Q: How does an antibody cover a mostly helical surface where greasy side chains lie beside a cluster of acidic ones? That is the problem at this site on ribonuclease VapC from Thermoprotei.

The target sequence is: MSPRRFIDSNVFVYVLSADPRFSPRALAILEDAENGSYEAYTSTLVVSQVLAHLERRRRRRALIAFLDYLEEAPIEVVETTIGDYLEARRLAEEASLELTGMWDDLVIAAQMKRLRIEEIYSNDRDFDKIPGIRRLF

The starting antibody Fv is: VH: EVQLVQSGAEVKKPGESLKISCKGSGYFFLTYRIGWVRQMPGKGLEWMGLIRIYEGDAEYSPSFQGQVTISADKSITTAYLQWSSLKASDTAMYYCARIRQTKRGSLSSWGQGTLVTVSS VL: DIVMTQTPLSSPVTLGQPASISCRSSQSVLDSNKNNSFSWLQQRPGQPPRLLIYEASKRASGVPDRFSGSGAGTDFTLKISRVEAEDVGVYYCMQMINDSVTFGGGTKVEIK

The predicted pose of the binder on its target:
Amino acid sequence: MSPRRFIDSNVFVYVLSADPRFSPRALAILEDAENGSYEAYTSTLVVSQVLAHLERRRRRRALIAFLDYLEEAPIEVVETTIGDYLEARRLAEEASLELTGMWDDLVIAAQMKRLRIEEIYSNDRDFDKIPGIRRLF
Amino acid sequence: EVQLVQSGAEVKKPGESLKISCKGSGYFFLTYRIGWVRQMPGKGLEWMGLIRIYEGDAEYSPSFQGQVTISADKSITTAYLQWSSLKASDTAMYYCARIRQTKRGSLSSWGQGTLVTVSS
Amino acid sequence: DIVMTQTPLSSPVTLGQPASISCRSSQSVLDSNKNNSFSWLQQRPGQPPRLLIYEASKRASGVPDRFSGSGAGTDFTLKISRVEAEDVGVYYCMQMINDSVTFGGGTKVEIK
């Protein structure tokens, strides 16, 4: 039975930037999704984060390539709902978390909870603060 | 969408070796699996096998096991199909195509084809 | 190996009229998730094949809605509601259970 895992924006960004430290690991993560080693998920919030990052760097060709990739990638892109934001607020309250710089992470955590996904590929250590989530990277 | 560009047409004699290429572009190409398909003149499509570009692992259809070598060079984002000793019956058009398992057995992007002619 | 049998071998059609192509697999092409690992390809004269329908019934990007696919398990049909001149070519069914690919023999669609 293949594990179900969420993919955070930094994985895609490392590939698109050819980051010398992290791109090899990020490519391996995406190849494992292609091979079915895990069921891969991301969300429209993550997509928007990647697009905004590429837009700020004026990387139009990379932006189009990312969207083309997602259209055929074995990665399910789930919608972001108002319910996800409301659940993110509840998670922050339960964990007594400082909210500076964590709203996107909390929304992702809420999405993962709705999907019953416990593992996330991310280099963002803030996920270690959120109960019920195991960060892989 | 992935663009796959194949090497040019080849005219060879029986017994000669040959290596044809399928060059991909794009940031994510290294995560892909690439299949090879043969089409003999006036005939249908035949599955030859595939390769995972990042790992370099090839899998072959039983009809082609031991007949060809499928390989890749990830540093130049290129897959290869290779014969050590060509036969006249290898005369065909050869296509590379991107494999998408989550599209339930689809070959979603195709190269333009490489015509191989083997004649004595 | 799963054998894919297409009928007819040739389908001459009057422009603007419908065409129907059948494909039968020797074994079920349902994967472990109960999805059909079944596609239709189109090959126009002198061109590489292109993906037309995937998962038995889903149109690939850019494919006109006059193309429709149906069926499940072992019996599949491709329909063209109104054949146009650009639809001339050879159509292939294929399956890819566990990356084990086989193709049908092809159906030639031509304008009579």
């Amino acid at each position: 039975m293949s594990p179900r895992r969420f993919i955070d924006s930094n994985v895609f960004v490392y590939v698109l930037s050819a980051d010398p430290r992290f791109s090899p690991r990020a490519l391996a993560i995406l190849e494992d999704a292609e091979n079915g080693s895990y069921e891969a998920y991301t969300s429209t919030l993550v997509v928007s984060q990647v697009l905004a990052h590429l837009e700020r760097r004026r990387r139009r060709r990379a932006l189009i390539a990312f969207l083309d990739y997602l259209e055929e990638a074995p990665i399910e892109v789930v919608e972001t709902t108002i319910g996800d934001y409301l659940e993110a607020r509840r998670l922050a309250e339960e964990a007594s978390l400082e909210l500076t710089g964590m709203w996107d992470d909390l929304v992702i955590a809420a999405q993962m909870k709705r999907l019953r996904i416990e593992e996330i590929y991310s280099n963002d250590r803030d996920f270690d603060k959120i109960p019920g989530i195991r960060r892989l990277f | 969408e992935v663009q796959l560009v194949q090497s040019g047409a080849e005219v060879k004699k029986p017994g000669e070796s040959l290596k044809i290429s399928c060059k991909g572009s794009g940031y994510f190409f290294l995560t892909y699996r690439i299949g090879w398909v043969r089409q003999m003149p006036g005939k249908g499509l035949e599955w030859m096998g595939l390769i995972r570009i990042y790992e370099g692992d090839a899998e072959y259809s039983p009809s082609f096991q031991g007949q060809v070598t499928i390989s890749a060079d990830k540093s130049i984002t290129t897959a290869y199909l290779q014969w050590s000793s060509l036969k006249a019956s290898d005369t065909a058009m050869y296509y590379c195509a991107r494999i998408r398992q989550t599209k339930r057995g689809s070959l979603s992007s195709w190269g333009q084809g490489t015509l191989v002619t083997v004649s004595s | 190996d799963i054998v894919m049998t297409q009928t007819p071998l040739s389908s001459p059609v009057t422009l603007g009229q419908p065409a129907s192509i059948s494909c039968r697999s020797s074994q079920s092409v349902l994967d472990s998730n109960k999805n059909n690992s079944f596609s239709w390809l189109q090959q126009r004269p002198g061109q590489p094949p292109r993906l037309l329908i995937y998962e038995a019934s889903k149109r690939a990007s850019g494919v006109p809605d006059r193309f429709s696919g149906s069926g499940a398990g072992t019996d599949f049909t491709l329909k063209i509601s109104r054949v146009e001149a650009e639809d001339v070519g050879v159509y292939y069914c294929m399956q890819m259970i566990n990356d084990s690919v086989t193709f049908g023999g092809g159906t030639k669609v031509e304008i009579k």

A: It has to bury the nonpolar groups without stranding charges away from water. Every structure and outcome here is a prediction, with no binding measurement behind it. Binder residues are marked VH or VL and numbered sequentially along each chain, not by an antibody scheme.

Q: True or false: VH T31N is predicted to cost some binding.

A: True, predicted binding falls, so the starting design stays. VH T31 rests against target L27, L30 and E31. Asparagine is more polar and may suit those leucines poorly, but the variant has no reliable pose to check that against.

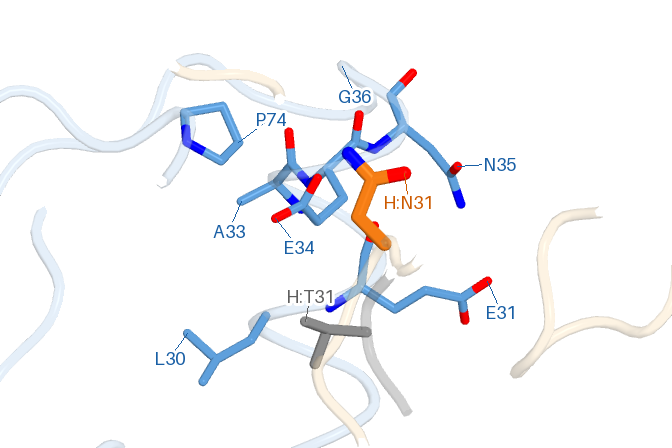
VH T31N laid onto the earlier pose, with the old side chain gray, the new one orange and target residues, including L30, E31 and E34, blue. These views use one predicted model apiece and draw its polar contacts as dashes; the text counts only contacts that most of the models share.

Q: Is predicted binding better after VH Y54R, or not?

A: Better, yes, and the mutation is kept. The tyrosine lies against target L27 and A28 and hydrogen-bonds to the backbone of target P24. Arginine retains only the A28 contact but adds a salt bridge to target E31, while VH Y32 gains contact with target E34. Pairing with the acid plausibly outweighs what is lost.

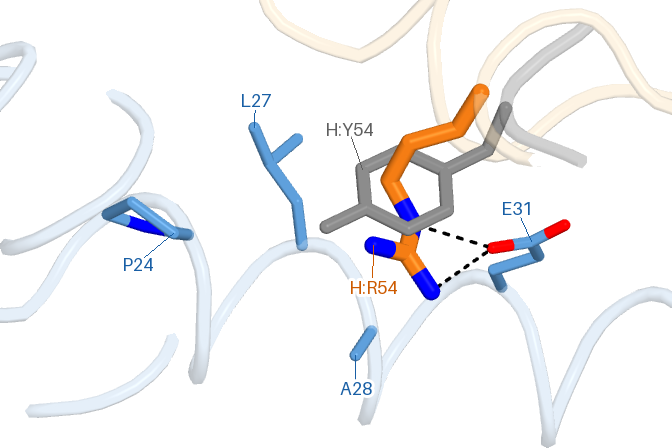
VH Y54R with target P24, L27, A28 and E31.

Q: What would you expect VH T31L to do to binding, if anything?

A: Probably weaken it, so threonine stays. Leucine keeps the contacts with target L27, L30 and E31 and also reaches target Y69. That does not explain the predicted loss, though the position may favor a compact side chain.

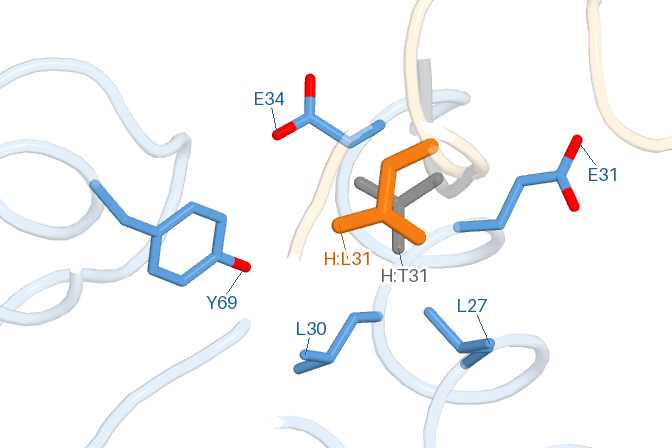
VH T31L among target L27, L30, E31 and Y69.

Q: Which describes the VH Y32S variant: a stronger binder than the best design so far, or a weaker one?

A: A weaker one, as modelled, and it is dropped. The tyrosine leans on target E34, whereas the serine variant cannot be placed with confidence. Losing the ring may remove a supporting surface.

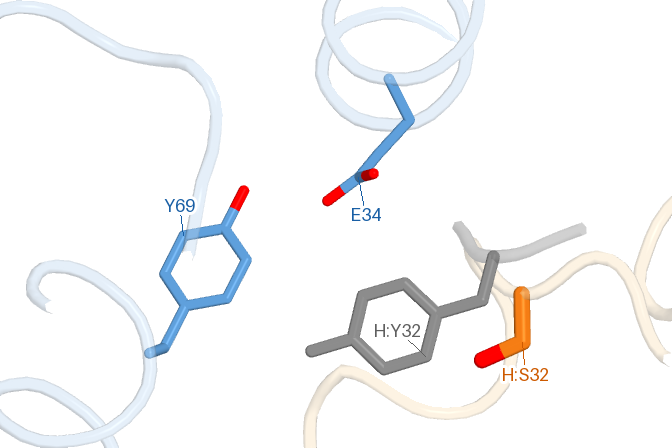
VH Y32S beside target E34 and Y69.

Q: Predict the direction in which VH Q101F shifts affinity.

A: Upward; predicted affinity rises, making this the best design so far. In CDR-H3, the glutamine sits against target N35, which phenylalanine only grazes. The contacts do not account for the gain.

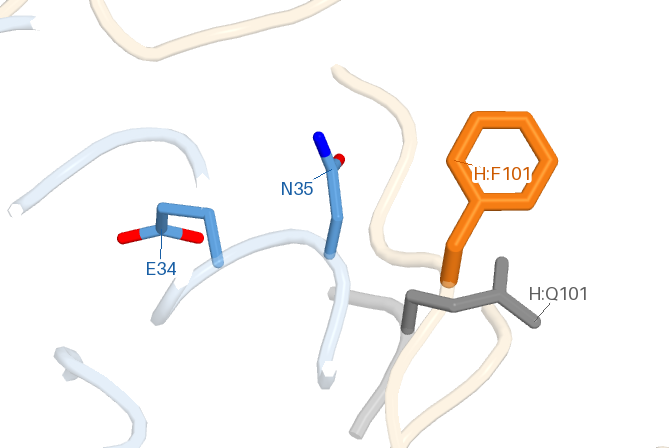
VH Q101F near target E34 and N35.

Q: True or false: VH F28W would lower predicted binding.

A: True, and by a lot, so phenylalanine stays. This CDR-H1 residue nestles among target V15, L16, L30, F66 and Y69, a hydrophobic pocket. Tryptophan yields no trustworthy pose, perhaps because its larger ring system does not fit.

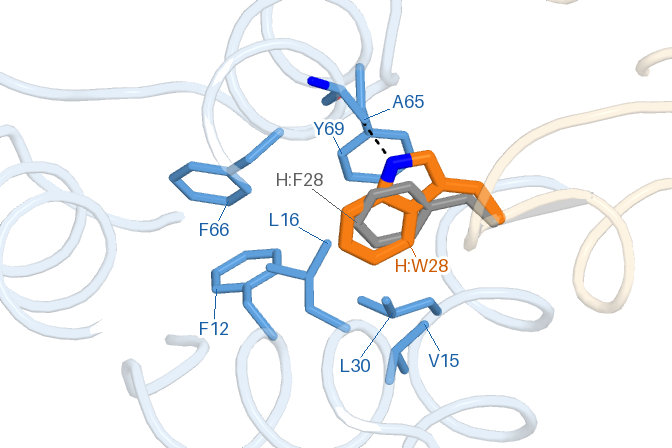
VH F28W with target V15, L16, L30, F66 and Y69.

Q: Is binding expected to be better after VH E55S, VL F38L and VL V101P together, or not?

A: Better, yes, and all three carry forward. VH E55 holds a negative charge near target E31, and serine removes it without making a lasting contact. The VL positions, in CDR-L1 and CDR-L3, have no stable target contact before or after, and VH T102 loses its contact with target E34. Relief of repulsion is plausible, but no mutation is tested alone, so none can take the credit.

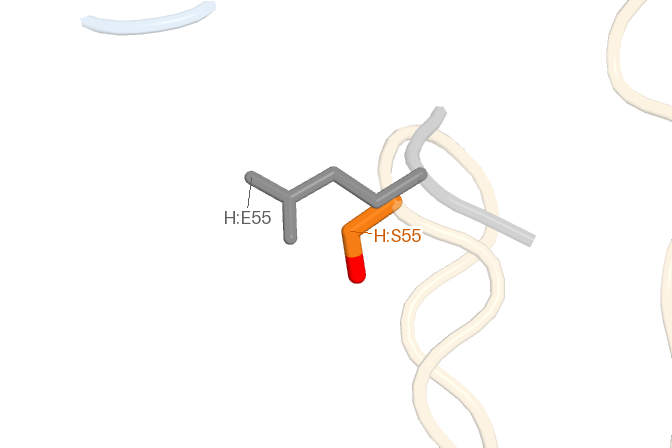
VH E55S, with no target residue close enough to be drawn.

Q: What would you expect from combining VH F28L, VH K103L and VL S61R?

A: Much weaker predicted binding, so none is kept. Beforehand, VH F28 occupies the hydrophobic pocket, VH K103 forms a salt bridge with target E76, and VL S61 brushes target E71. The variant has no dependable pose. Poorer pocket filling and the loss of a charge pair could both matter, but the three effects cannot be separated.

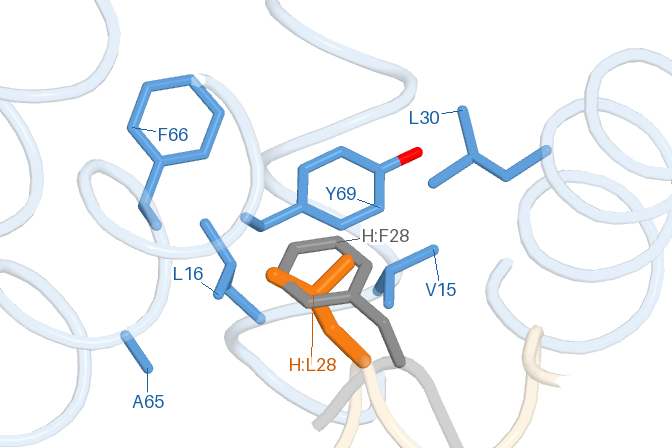
VH F28L amid target V15, L16, L30, F66 and Y69.

Q: Is the VH Y32R variant a stronger or a weaker binder than the best design so far?

A: A far weaker one by prediction, and it is set aside. Arginine turns the tyrosine's contact with target E34 into a salt bridge, but the pose shifts. VH Y27 gains target R61 and VH F29 gains target V15 and L16, while VH F28 loses target L16, L30 and F66. Taken with the serine result, this suggests that the ring helps seat CDR-H1 in a way a charge pair cannot.

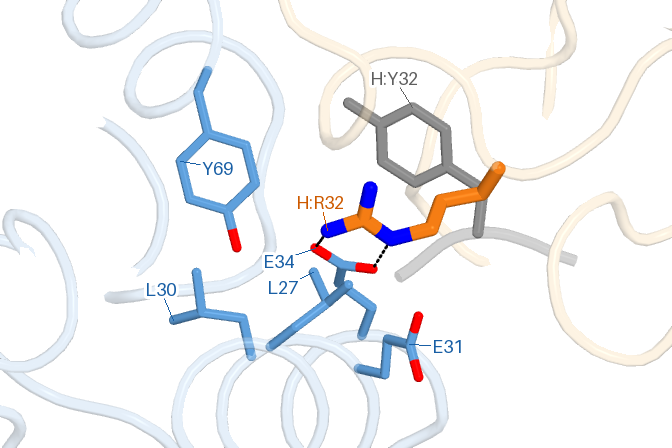
VH Y32R with target L30, E31, E34 and Y69.

Q: Which way does VH Y27F move predicted affinity?

A: Downward, so tyrosine remains. Both rings lie against target L16, A62 and A65, which leaves the drop unexplained by contacts. The hydroxyl is the only chemical difference, so it presumably contributes something.

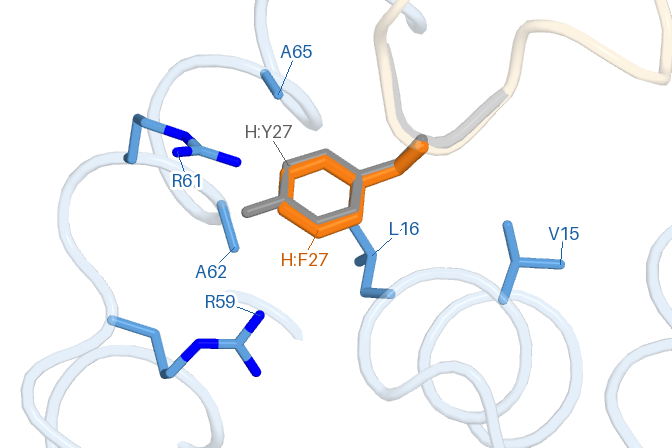
VH Y27F beside target L16, R59, A62 and A65.

Q: True or false: VH F28I is expected to cost the antibody some binding.

A: True; the predicted loss is large and the mutation is discarded. The phenylalanine's pocket contacts give way to a pose too uncertain to read. Isoleucine is hydrophobic too, but branched and smaller, so the pocket seems to select for shape as well as greasiness.

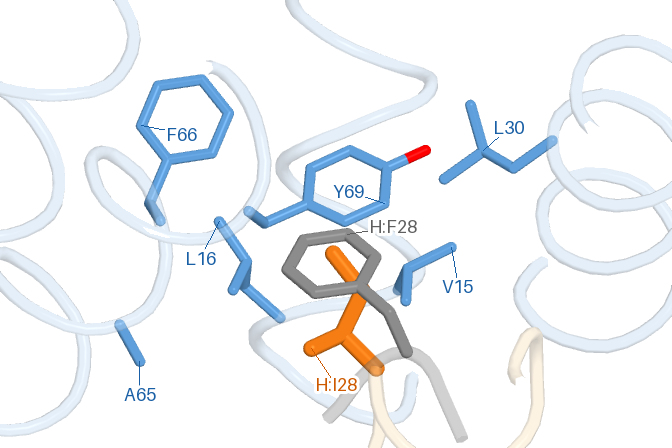
VH F28I among target V15, L16, L30, F66 and Y69.

Q: Is modelled binding better after VH R52H, or not?

A: Not better. It is predicted to be worse, so arginine stays. From CDR-H2, the arginine only skims target E31 and N35. Histidine makes a hydrogen bond to target N35, but VH Y32 loses contact with target E34. The new bond may not repay that disturbance.

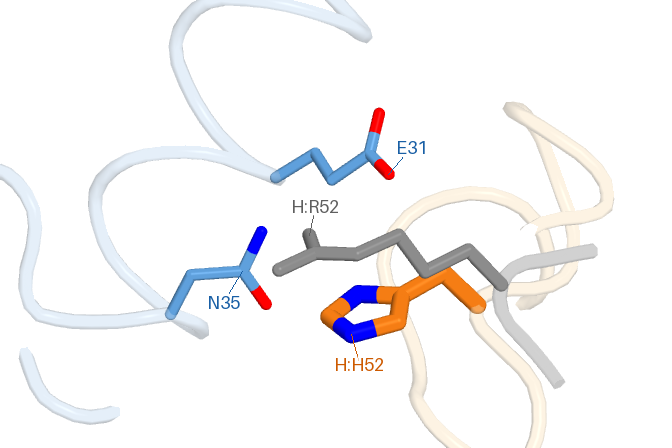
VH R52H near target E31 and N35.

Q: What effect on binding, if any, would you expect from VH S108L?

A: It is predicted to strengthen it, and this becomes the best design so far. At this CDR-H3 position, serine and leucine both make only glancing contact with target E72, so the interface offers no clear reason.

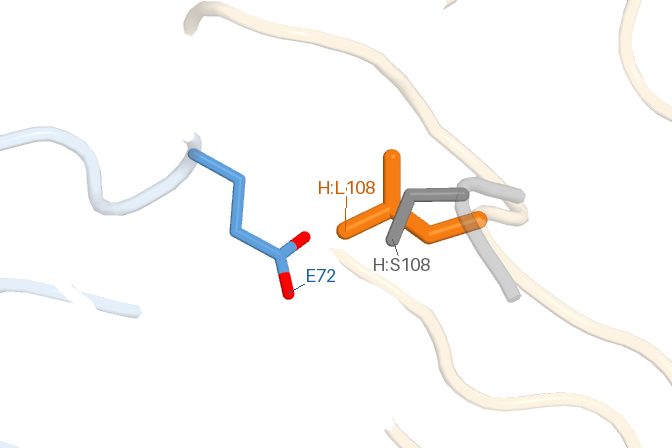
VH S108L with target E72.

Q: Which fits VH R98Y: stronger than the best design so far, or weaker?

A: Much weaker in predicted binding, and it is not kept. This CDR-H3 arginine forms salt bridges with target E34 and E72, while tyrosine finds no steady partner. VH F101 gains target E34 and VH T102 gains target P74. However, VH T31 loses target L27, VH R100 loses target P74, and VH R104 loses its hydrogen bond to the target E71 backbone. The charge pairs appear to hold the surrounding interface in place.

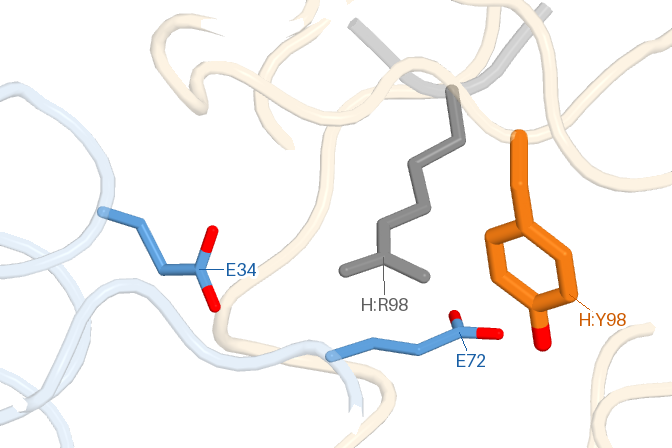
VH R98Y beside target E34 and E72.

Q: Predict which way affinity goes with VH R98E.

A: Sharply downward in the prediction, so arginine stays. Both salt bridges vanish, and glutamate makes no lasting contact, probably repelled by the target's acids. VH T102 picks up target E72, but VH R100 loses target P74 and VH R104 loses its bonds to the backbone of target E71 and A73. Since neutral tyrosine also fares badly, losing the arginine is likely the shared cause.

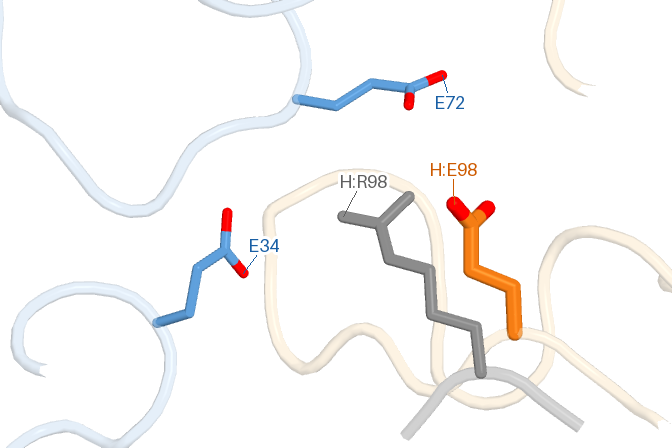
VH R98E with target E34 and E72.

Q: True or false: VH R104I would reduce computed binding.

A: True, it falls, and the mutation is dropped. This CDR-H3 arginine rests on target E72 and hydrogen-bonds to the backbone of target L70, E71 and A73, at the end of a helix. Isoleucine keeps no stable contact, presumably because its side chain cannot donate hydrogen bonds to the exposed carbonyls.

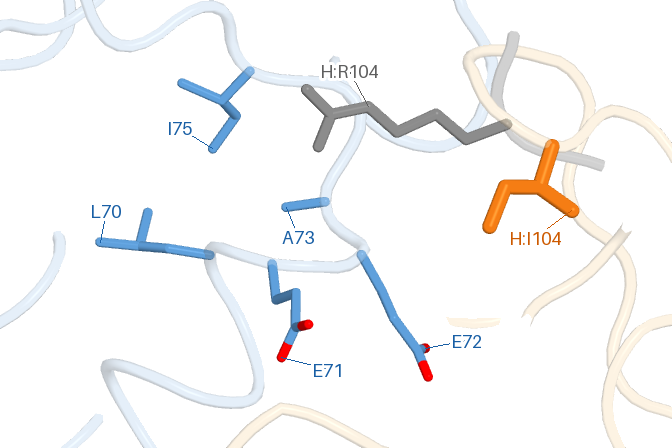
VH R104I near target L70, E71, E72 and A73.

Q: Which design is best overall?

A: The one carrying VH Y54R, E55S, Q101F and S108L with VL F38L and V101P. It is predicted to bind far better than the start, with moderate confidence in the modelled interface.

Its sequence is: VH: EVQLVQSGAEVKKPGESLKISCKGSGYFFLTYRIGWVRQMPGKGLEWMGLIRIRSGDAEYSPSFQGQVTISADKSITTAYLQWSSLKASDTAMYYCARIRFTKRGSLLSWGQGTLVTVSS VL: DIVMTQTPLSSPVTLGQPASISCRSSQSVLDSNKNNSLSWLQQRPGQPPRLLIYEASKRASGVPDRFSGSGAGTDFTLKISRVEAEDVGVYYCMQMINDSPTFGGGTKVEIK

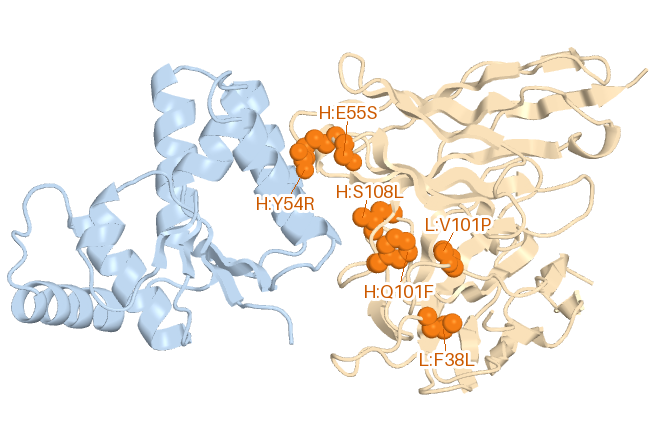
The whole final complex, with the target pale blue, the binder pale orange and side chains that differ from the start as orange spheres.

Q: What does this target want from a binder?

A: The predictions favor a closely fitted CDR-H1 on the hydrophobic patch. That means phenylalanine at VH 28 for the pocket of target V15, L16, L30, F66 and Y69, flanked by tyrosines at VH 27 and 32 and a compact threonine at VH 31.

For the acidic side, they favor well-placed arginines: VH R98 bridging target E34 and E72, VH R54 pairing with target E31, and VH R104 bonding to the backbone at the helix end. VH R100 also pairs with target E34, though no variant tests it. They prefer VH F101 and L108 too, for reasons the contacts do not reveal.

They disfavor resizing VH F28, replacing VH R98 or R104, and adding a polar bond at the expense of CDR-H1 packing. Keeping acidic side chains away from target E31 also looks sensible, although that evidence comes only from a combined variant.